Substitutions in a minibinder against an archaeal VapC

The starting design is a helical minibinder of 85 residues, modelled against the archaeal tRNA(fMet)-specific endonuclease VapC. All structures and effects on binding described here are computed predictions, with nothing measured at the bench.

Target sequence: MRSYIVDTYAWVSYFEGKKEFKEAIEENELYTPSIVLAEFSRILVRKRIPQDKRSKTLGFVRKRSLILSLDETNAVKAGEIAEKEGLHLIDGIIYSYVDEDVWLLTGDKHFMNKPFVNLIEGSNAT

Starting design: MSSAEVAKKYADEIFDSILEAFGGAGFFKYWENKDLLSPEEVRDIIAKILANSSDEEFERLLEKVSTSPNGEAIRALLEELKAEQ

Co-folded model of the target and the binder:
């Protein structure tokens, strides 16, 4: 069992039925940055998912993981990390939570070769 | 009624029950495309989700649907699709 920061890519892939994300999310301890909830809710609206089903989906994320807030100190550090690492701002915010004990779970290739990342490369759902 | 027709008729309830029993894996395949899916496509999505499910997950799903007024029809469909693996 491991602890993961779960990004938007990973949650979307989980709900799309991708096997590797299903296994990682169901078998491990999860943390979800609150900014991921913002991105995820935007995607749910874009996918035209009915409001009651969007609430159920967000409810699942909230029950399955601990939601991480973005406090003042971490917001400043996240901006510095985004610039230093060449990441878009939201990716930098997400990455600011990782360390050797809590890895980022993602399929986003922008994180390739960065430390403390479990990058699951594209695979078909089975 | 064919298995595809049963699947489409009860799809909303089946996919709600899948979320409760399995968690969210595969939830978007149905809800994103609901208005575009044929009965056969709905059945195939359910079958694929069941193929990737554990026996424990499947038993939880059957338990969840047993409380439904439509539970006998849904259970028969789910058992048929699980067995076709």
């Amino acid at each position: 069992m491991r602890s993961y920061i779960v990004d938007t890519y990973a949650w979307v892939s989980y709900f799309e039925g991708k096997k590797e994300f299903k296994e990682a999310i169901e078998e491990n301890e999860l943390y979800t940055p609150s900014i991921v909830l913002a991105e995820f809710s935007r995607i749910l609206v874009r996918k035209r998912i009915p409001q009651d089903k969007r609430s159920k989906t967000l409810g699942f994320v909230r029950k399955r993981s601990l939601i991480l807030s973005l406090d003042e100190t971490n917001a400043v550090k996240a901006g510095e990390i985004a610039e230093k690492e060449g990441l878009h701002l939201i990716d930098g915010i997400i990455y600011s939570y990782v360390d050797e004990d809590v890895w980022l779970l993602t399929g986003d290739k922008h994180f390739m070769n960065k430390p403390f990342v479990n990058l699951i490369e594209g695979s078909n759902a089975t | 009624m064919s298995s595809a027709e049963v699947a489409k008729k009860y799809a909303d309830e089946i996919f709600d029950s899948i979320l409760e029993a399995f968690g969210g894996a595969g939830f978007f395949k149905y809800w994103e495309n609901k208005d575009l899916l044929s009965p056969e496509e709905v059945r195939d999505i359910i079958a694929k989700i069941l193929a990737n499910s554990s026996d424990e997950e499947f038993e939880r799903l059957l338990e969840k649907v047993s409380t439904s007024p439509n539970g006998e029809a849904i259970r028969a469909l789910l058992e048929e699709l699980k067995a076709e693996q």

The binder meets a mostly helical surface. Its G24 to G26 loop and the start of helix 2 form backbone hydrogen bonds with target Y14 and F15, while binder F28 sits among target side chains including F15, F40, L44 and I49. Around this center, binder acids pair with target lysines: D16 with K53 and K56, E32 with K47, and E57 with K22. Each round alters the working design, meaning the best binder so far, and is compared with it.

Round 1 makes E32W, and predicted binding is weaker. The helix 2 glutamate lies against target K47 and forms a salt bridge with it. Tryptophan offers more surface but no charge, so the lost ion pair is a likely cause, although the variant's placement is too uncertain to show new contacts.

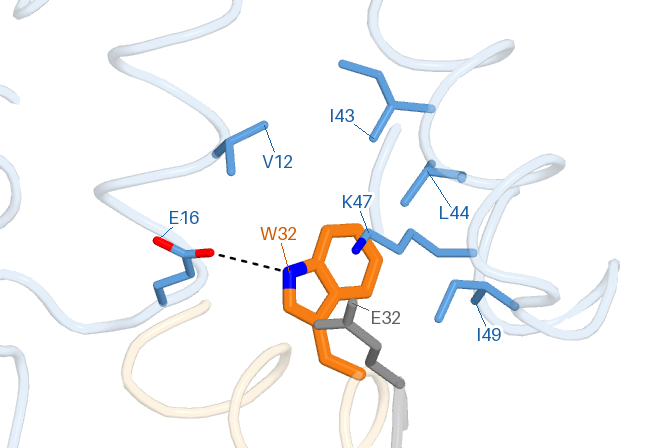
E32W near target E16, L44, K47 and I49, with the old side chain gray, the new one orange and target residues blue. Dashes in these pictures mark polar contacts in a single prediction; the discussion ignores those that don't recur across predictions.

Round 2 combines D16W+F27V+F28M+E32Q, which is predicted to weaken binding greatly. No reliable complex emerges. The set removes the acids facing target K47, K53 and K56, and replaces both aromatic rings at the start of helix 2. Charge pairing and packing may both suffer, but no single substitution can be blamed.

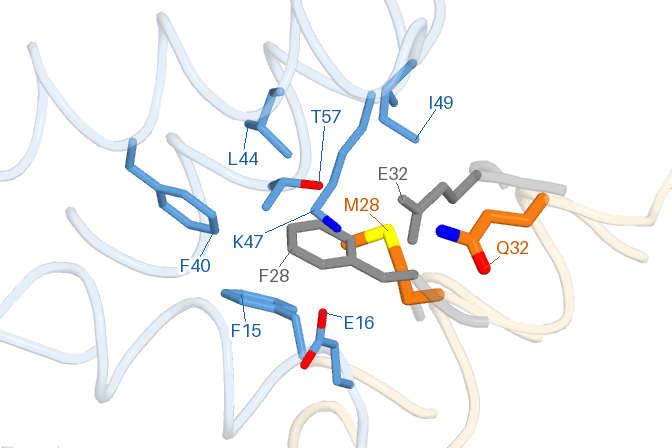
F28M and E32Q with target F15, F40, L44, K47 and I49.

With F27K in round 3, predicted binding is far weaker. Binder F27 hydrogen bonds to target F15 through the main chain and rests against target K53. The variant has no dependable pose, but lysine plausibly fits badly because it brings positive charge into a partly nonpolar site beside another lysine.

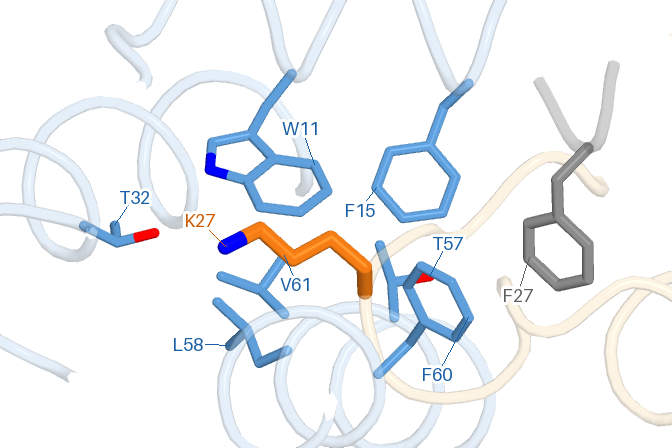
F27K laid onto the earlier design's pose, near target W11, F15, T57 and F60.

Round 4 tries F27V+E32T+K48S+N52T, and predicted binding is stronger. Binder V27 keeps the backbone bond to target F15 but no longer leans on target K53. T32 gives up the salt bridge and packs against target K47 and I49. In helix 3, S48 and T52 let go of the target's terminal T126, and T52 just grazes target K22.

Elsewhere, binder F28 exchanges target V12 for T57, and binder D16 gains packing against target K56. These shifts suggest a small reseating, though the gain cannot be assigned to one substitution. All four enter the working design.

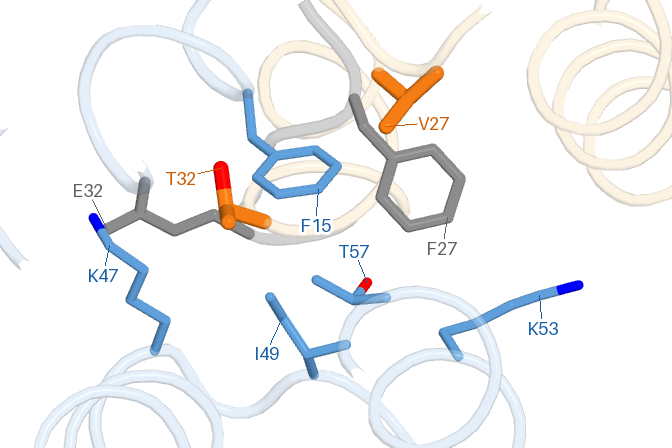
E32T and F27V with target F15, K47, I49, K53 and T57.

D16H+L19I+V27S+F28D, in round 5, is predicted to weaken binding sharply. In the working design, D16 pairs with target K53, L19 lies against target K56 and F60, and F28 fills the nonpolar pocket. The variant cannot be placed reliably. Making positions 27 and 28 polar probably costs hydrophobic burial, but the helix 1 changes may also contribute.

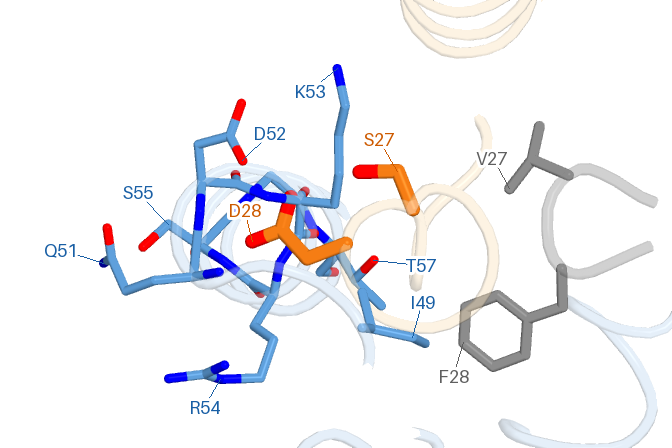
F28D and V27S laid onto the earlier design's pose, with target I49, K53, K56 and T57.

Round 6 restores glutamate with T32E, which is predicted to strengthen binding. Like threonine, E32 packs against target K47 and I49, and it also recovers the salt bridge to K47. That attraction appears to outweigh the nearby negative charge of target E16, and it agrees with the loss seen for tryptophan here. E32 is carried forward.

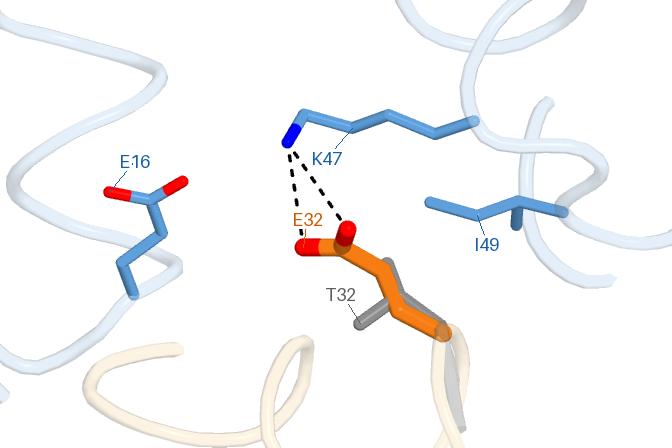
T32E beside target E16, K47 and I49.

In round 7, A25G+T52N leaves predicted binding much weaker. Binder A25 nestles against target Y14 and K22 and makes a backbone hydrogen bond to Y14, whereas glycine only brushes target Y14 and G17. Binder position 52 stays in marginal contact with target K22. New contacts elsewhere, including a salt bridge from binder E57 to that lysine, do not compensate. Losing alanine's methyl group and loosening the loop is the likelier cause, though the pair is not separated.

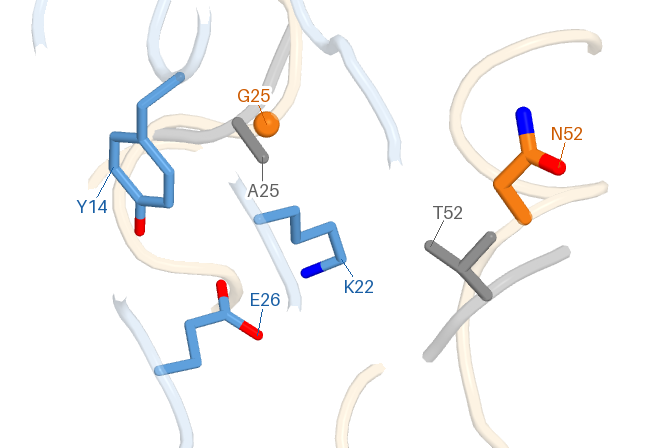
A25G and T52N with target Y14, K22 and E26.

Round 8 pairs F28D+K29H, and predicted binding is far weaker. Binder K29 hardly reaches target E16, while F28 is surrounded by target F15, F40, L44, I49 and their neighbors. With no trustworthy pose to inspect, suspicion falls on the aspartate, since burying a carboxylate among nonpolar groups strips away its water with little in return.

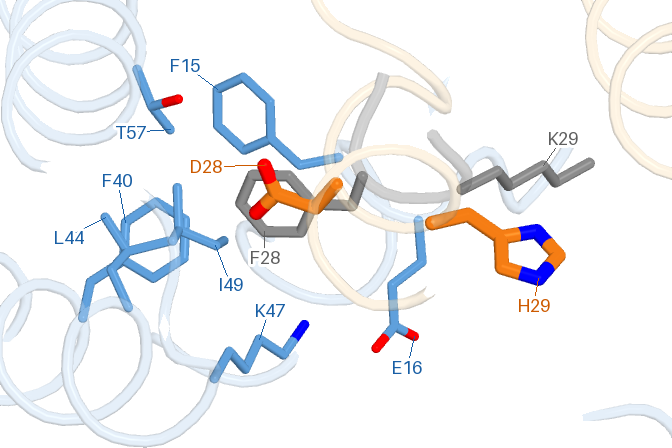
F28D and K29H with target F15, E16, F40, L44 and I49.

F28L alone, in round 9, is predicted to weaken binding severely. The model no longer settles on a bound arrangement. Leucine is hydrophobic too, but it is smaller and branched, so the pocket around target F15, F40 and L44 seems to need the reach and flat shape of the phenyl ring.

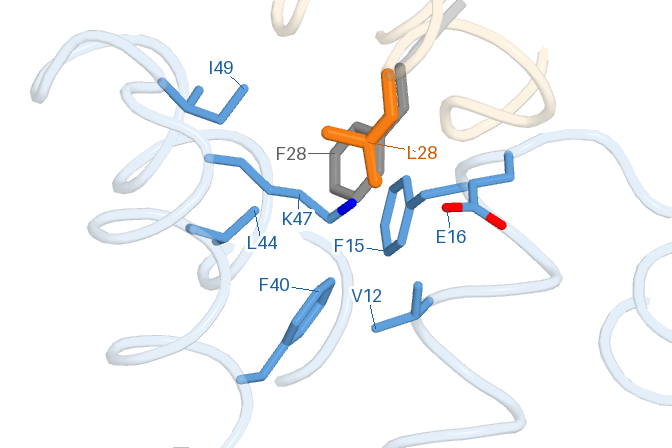
F28L among target V12, F15, F40, L44 and I49.

Round 10 makes A25L, and predicted binding is much weaker. The loop alanine fits against target Y14 and K22, and the leucine variant finds no convincing fit. A larger side chain may push the loop away from its hydrogen bond partners. Read alongside the glycine variant, this suggests a space about the size of a methyl group.

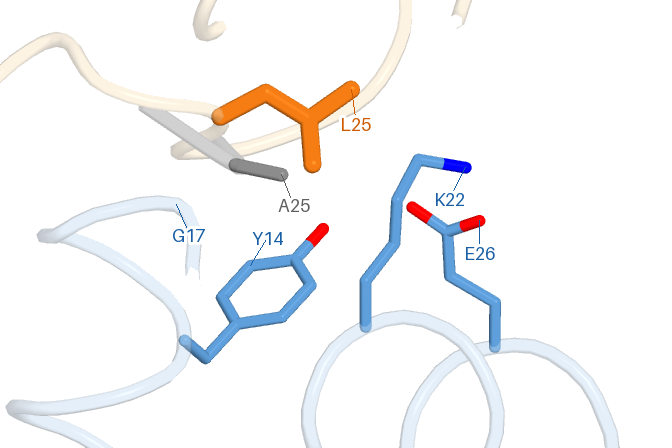
A25L near target Y14, G17, K22 and E26.

For D16R+E20Y+V27I+K29R in round 11, the prediction is far weaker binding. On helix 1 of the working design, D16 and E20 form salt bridges with target K53 and K56, respectively. Removing both acids and adding arginines could turn attraction into repulsion. The new contacts are uncertain, however, and the effect of the slightly larger I27 cannot be separated.

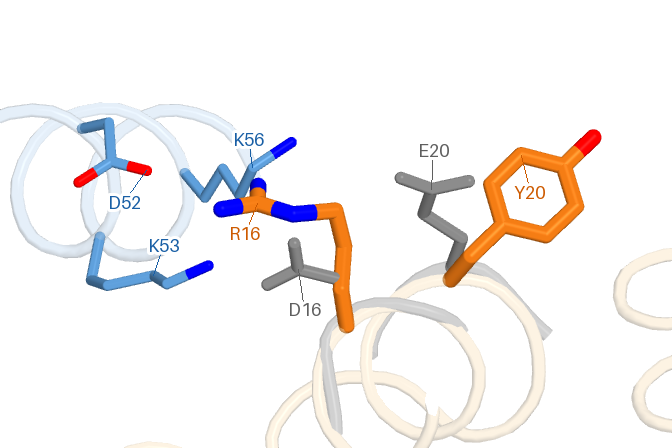
D16R and E20Y laid onto the earlier design's pose, facing target D52, K53 and K56.

Round 12 introduces G24A+G26D, which is predicted to weaken binding greatly. Both glycines use their backbones, G24 bonding to target Y14 and G26 to target F15. Glycine permits turns and close approaches that other residues resist, so added side chains may distort this loop. No clear pose is available to show which change matters more.

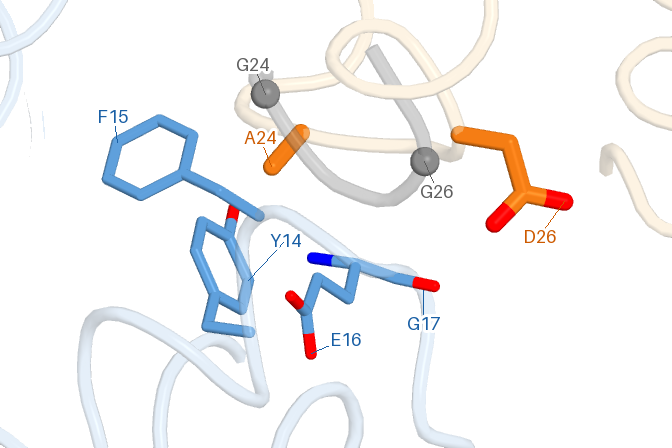
G24A and G26D alongside target Y14, F15, E16 and G17.

G26F follows in round 13, and predicted binding is again far weaker. The main-chain bond from binder G26 to target F15 draws the two chains close together. The variant's position is unresolved, but crowding or backbone strain would explain this result and would also fit the earlier variant containing D26.

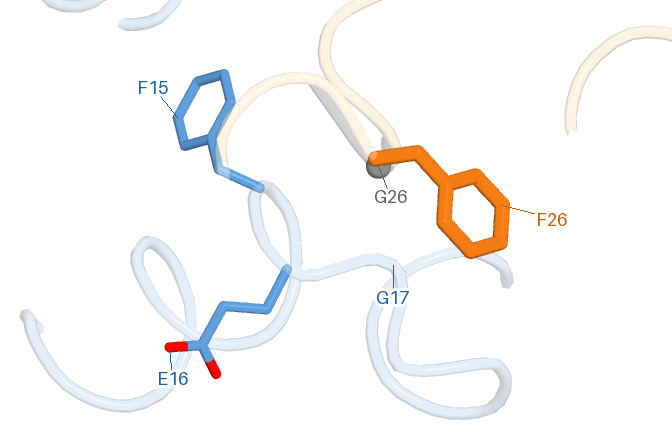
G26F next to target F15, E16 and G17.

Round 14 returns lysine to helix 3 with S48K, and predicted binding is weaker. Neither the serine nor the lysine holds a lasting contact with the target in this setting, so the contacts do not explain the difference. The working design keeps S48.

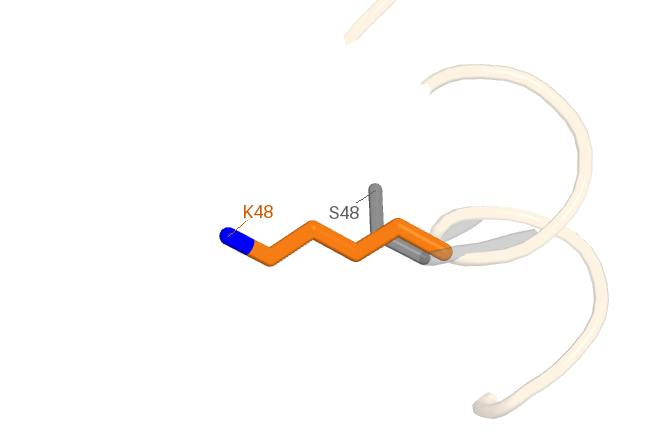
S48K on the binder, with no target residue close enough to be drawn.

With T52D in round 15, predicted binding is essentially unchanged. Threonine and aspartate both only skim target K22, and no salt bridge appears. An opposite charge at the edge of an interface seems to offer little unless it actually engages its partner. T52 stays.

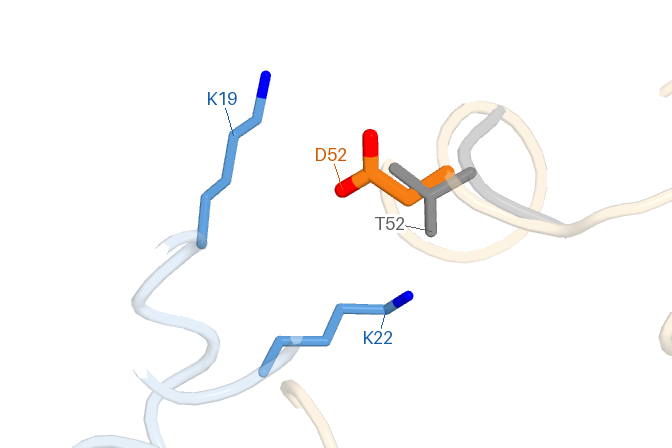
T52D near target K19 and K22.

Round 16 tests F28W+W31D, and binding is predicted to weaken drastically. In helix 2, F28 occupies the pocket and W31 rests against target K53. The variant does not dock with any certainty. Tryptophan may be too large for the pocket, and aspartate cannot reproduce the broad surface that W31 offers the lysine, despite its complementary charge. Either or both could be responsible.

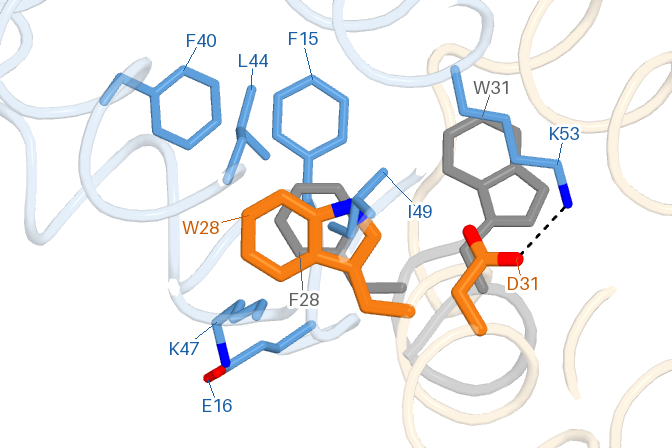
F28W and W31D with target F15, F40, L44, I49 and K53.

In round 17, D12M+G24D+A25L+K29V gives much weaker predicted binding. Binder D12 and K29 make only glancing contact with the target, whereas G24 and A25 hold the loop against target Y14. No credible complex results. A25L already causes a large loss alone and could account for this one, so little can be learned about the other substitutions.

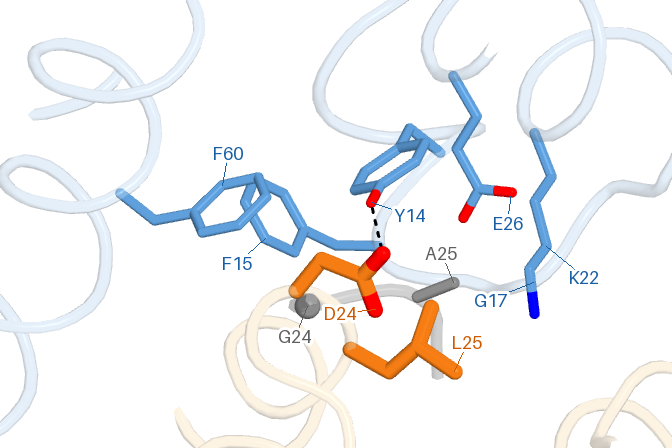
A25L and G24D with target Y14, F15, G17 and K22.

Round 18 makes F22A+T52N, which is predicted to strengthen binding. Binder position 22, in helix 1, has no persistent target contact with either side chain. N52 now packs against target K22 and forms a backbone hydrogen bond with it, where threonine only grazed it. Asparagine makes no such bond in round 7, so its fit seems to depend on its surroundings, perhaps on room left by the missing ring. Both substitutions are kept, with neither credited alone.

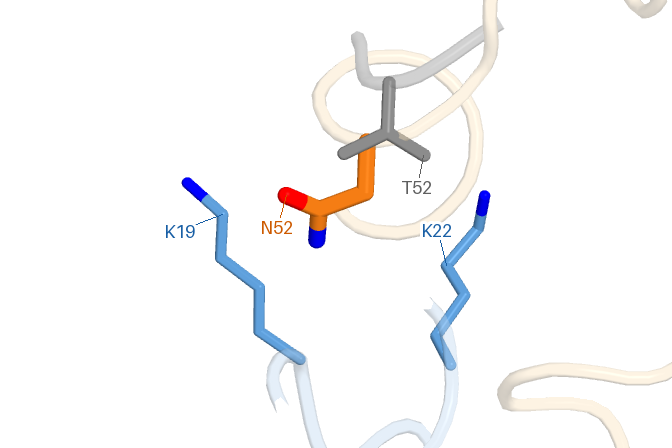
T52N with target K19 and K22.

The round 18 variant is the best of the series, with far stronger predicted binding than the starting design and a confidently modelled interface. Since positions 32 and 52 have returned to their starting residues, its net change is F22A+F27V+K48S.

Final design: MSSAEVAKKYADEIFDSILEAAGGAGVFKYWENKDLLSPEEVRDIIASILANSSDEEFERLLEKVSTSPNGEAIRALLEELKAEQ

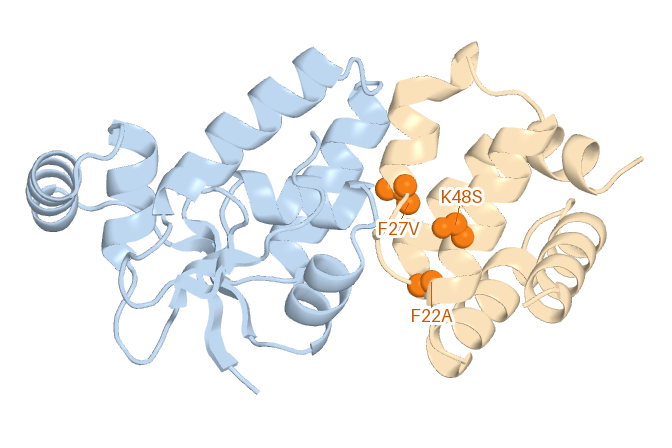
The whole final complex, with the target pale blue, the binder pale orange and side chains that differ from the start as orange spheres.

The predictions favor a binder that places phenylalanine at position 28, in the pocket formed by target F15, F40, L44 and I49. Even leucine is a poor replacement, and every combination that alters this residue fares badly. They also favor a compact G24, A25, G26 loop whose backbone lies along target Y14 and F15, so both extra bulk in the loop and loss of the alanine methyl are best avoided. Position 27 continues the backbone pairing and accommodates a small nonpolar valine, while lysine there is strongly disfavored.

Around that center, the favored designs meet target lysines with acids: D16 for K53, E20 for K56, E32 for K47 and E57 for K22. The evidence is most direct for E32, which outperforms both threonine and tryptophan. Binder L19 and W31 supply nonpolar packing, though neither is varied alone. At the margins, the predictions prefer serine to lysine at binder position 48, for no reason evident in the contacts, and favor a small A22 together with an N52 that engages target K22.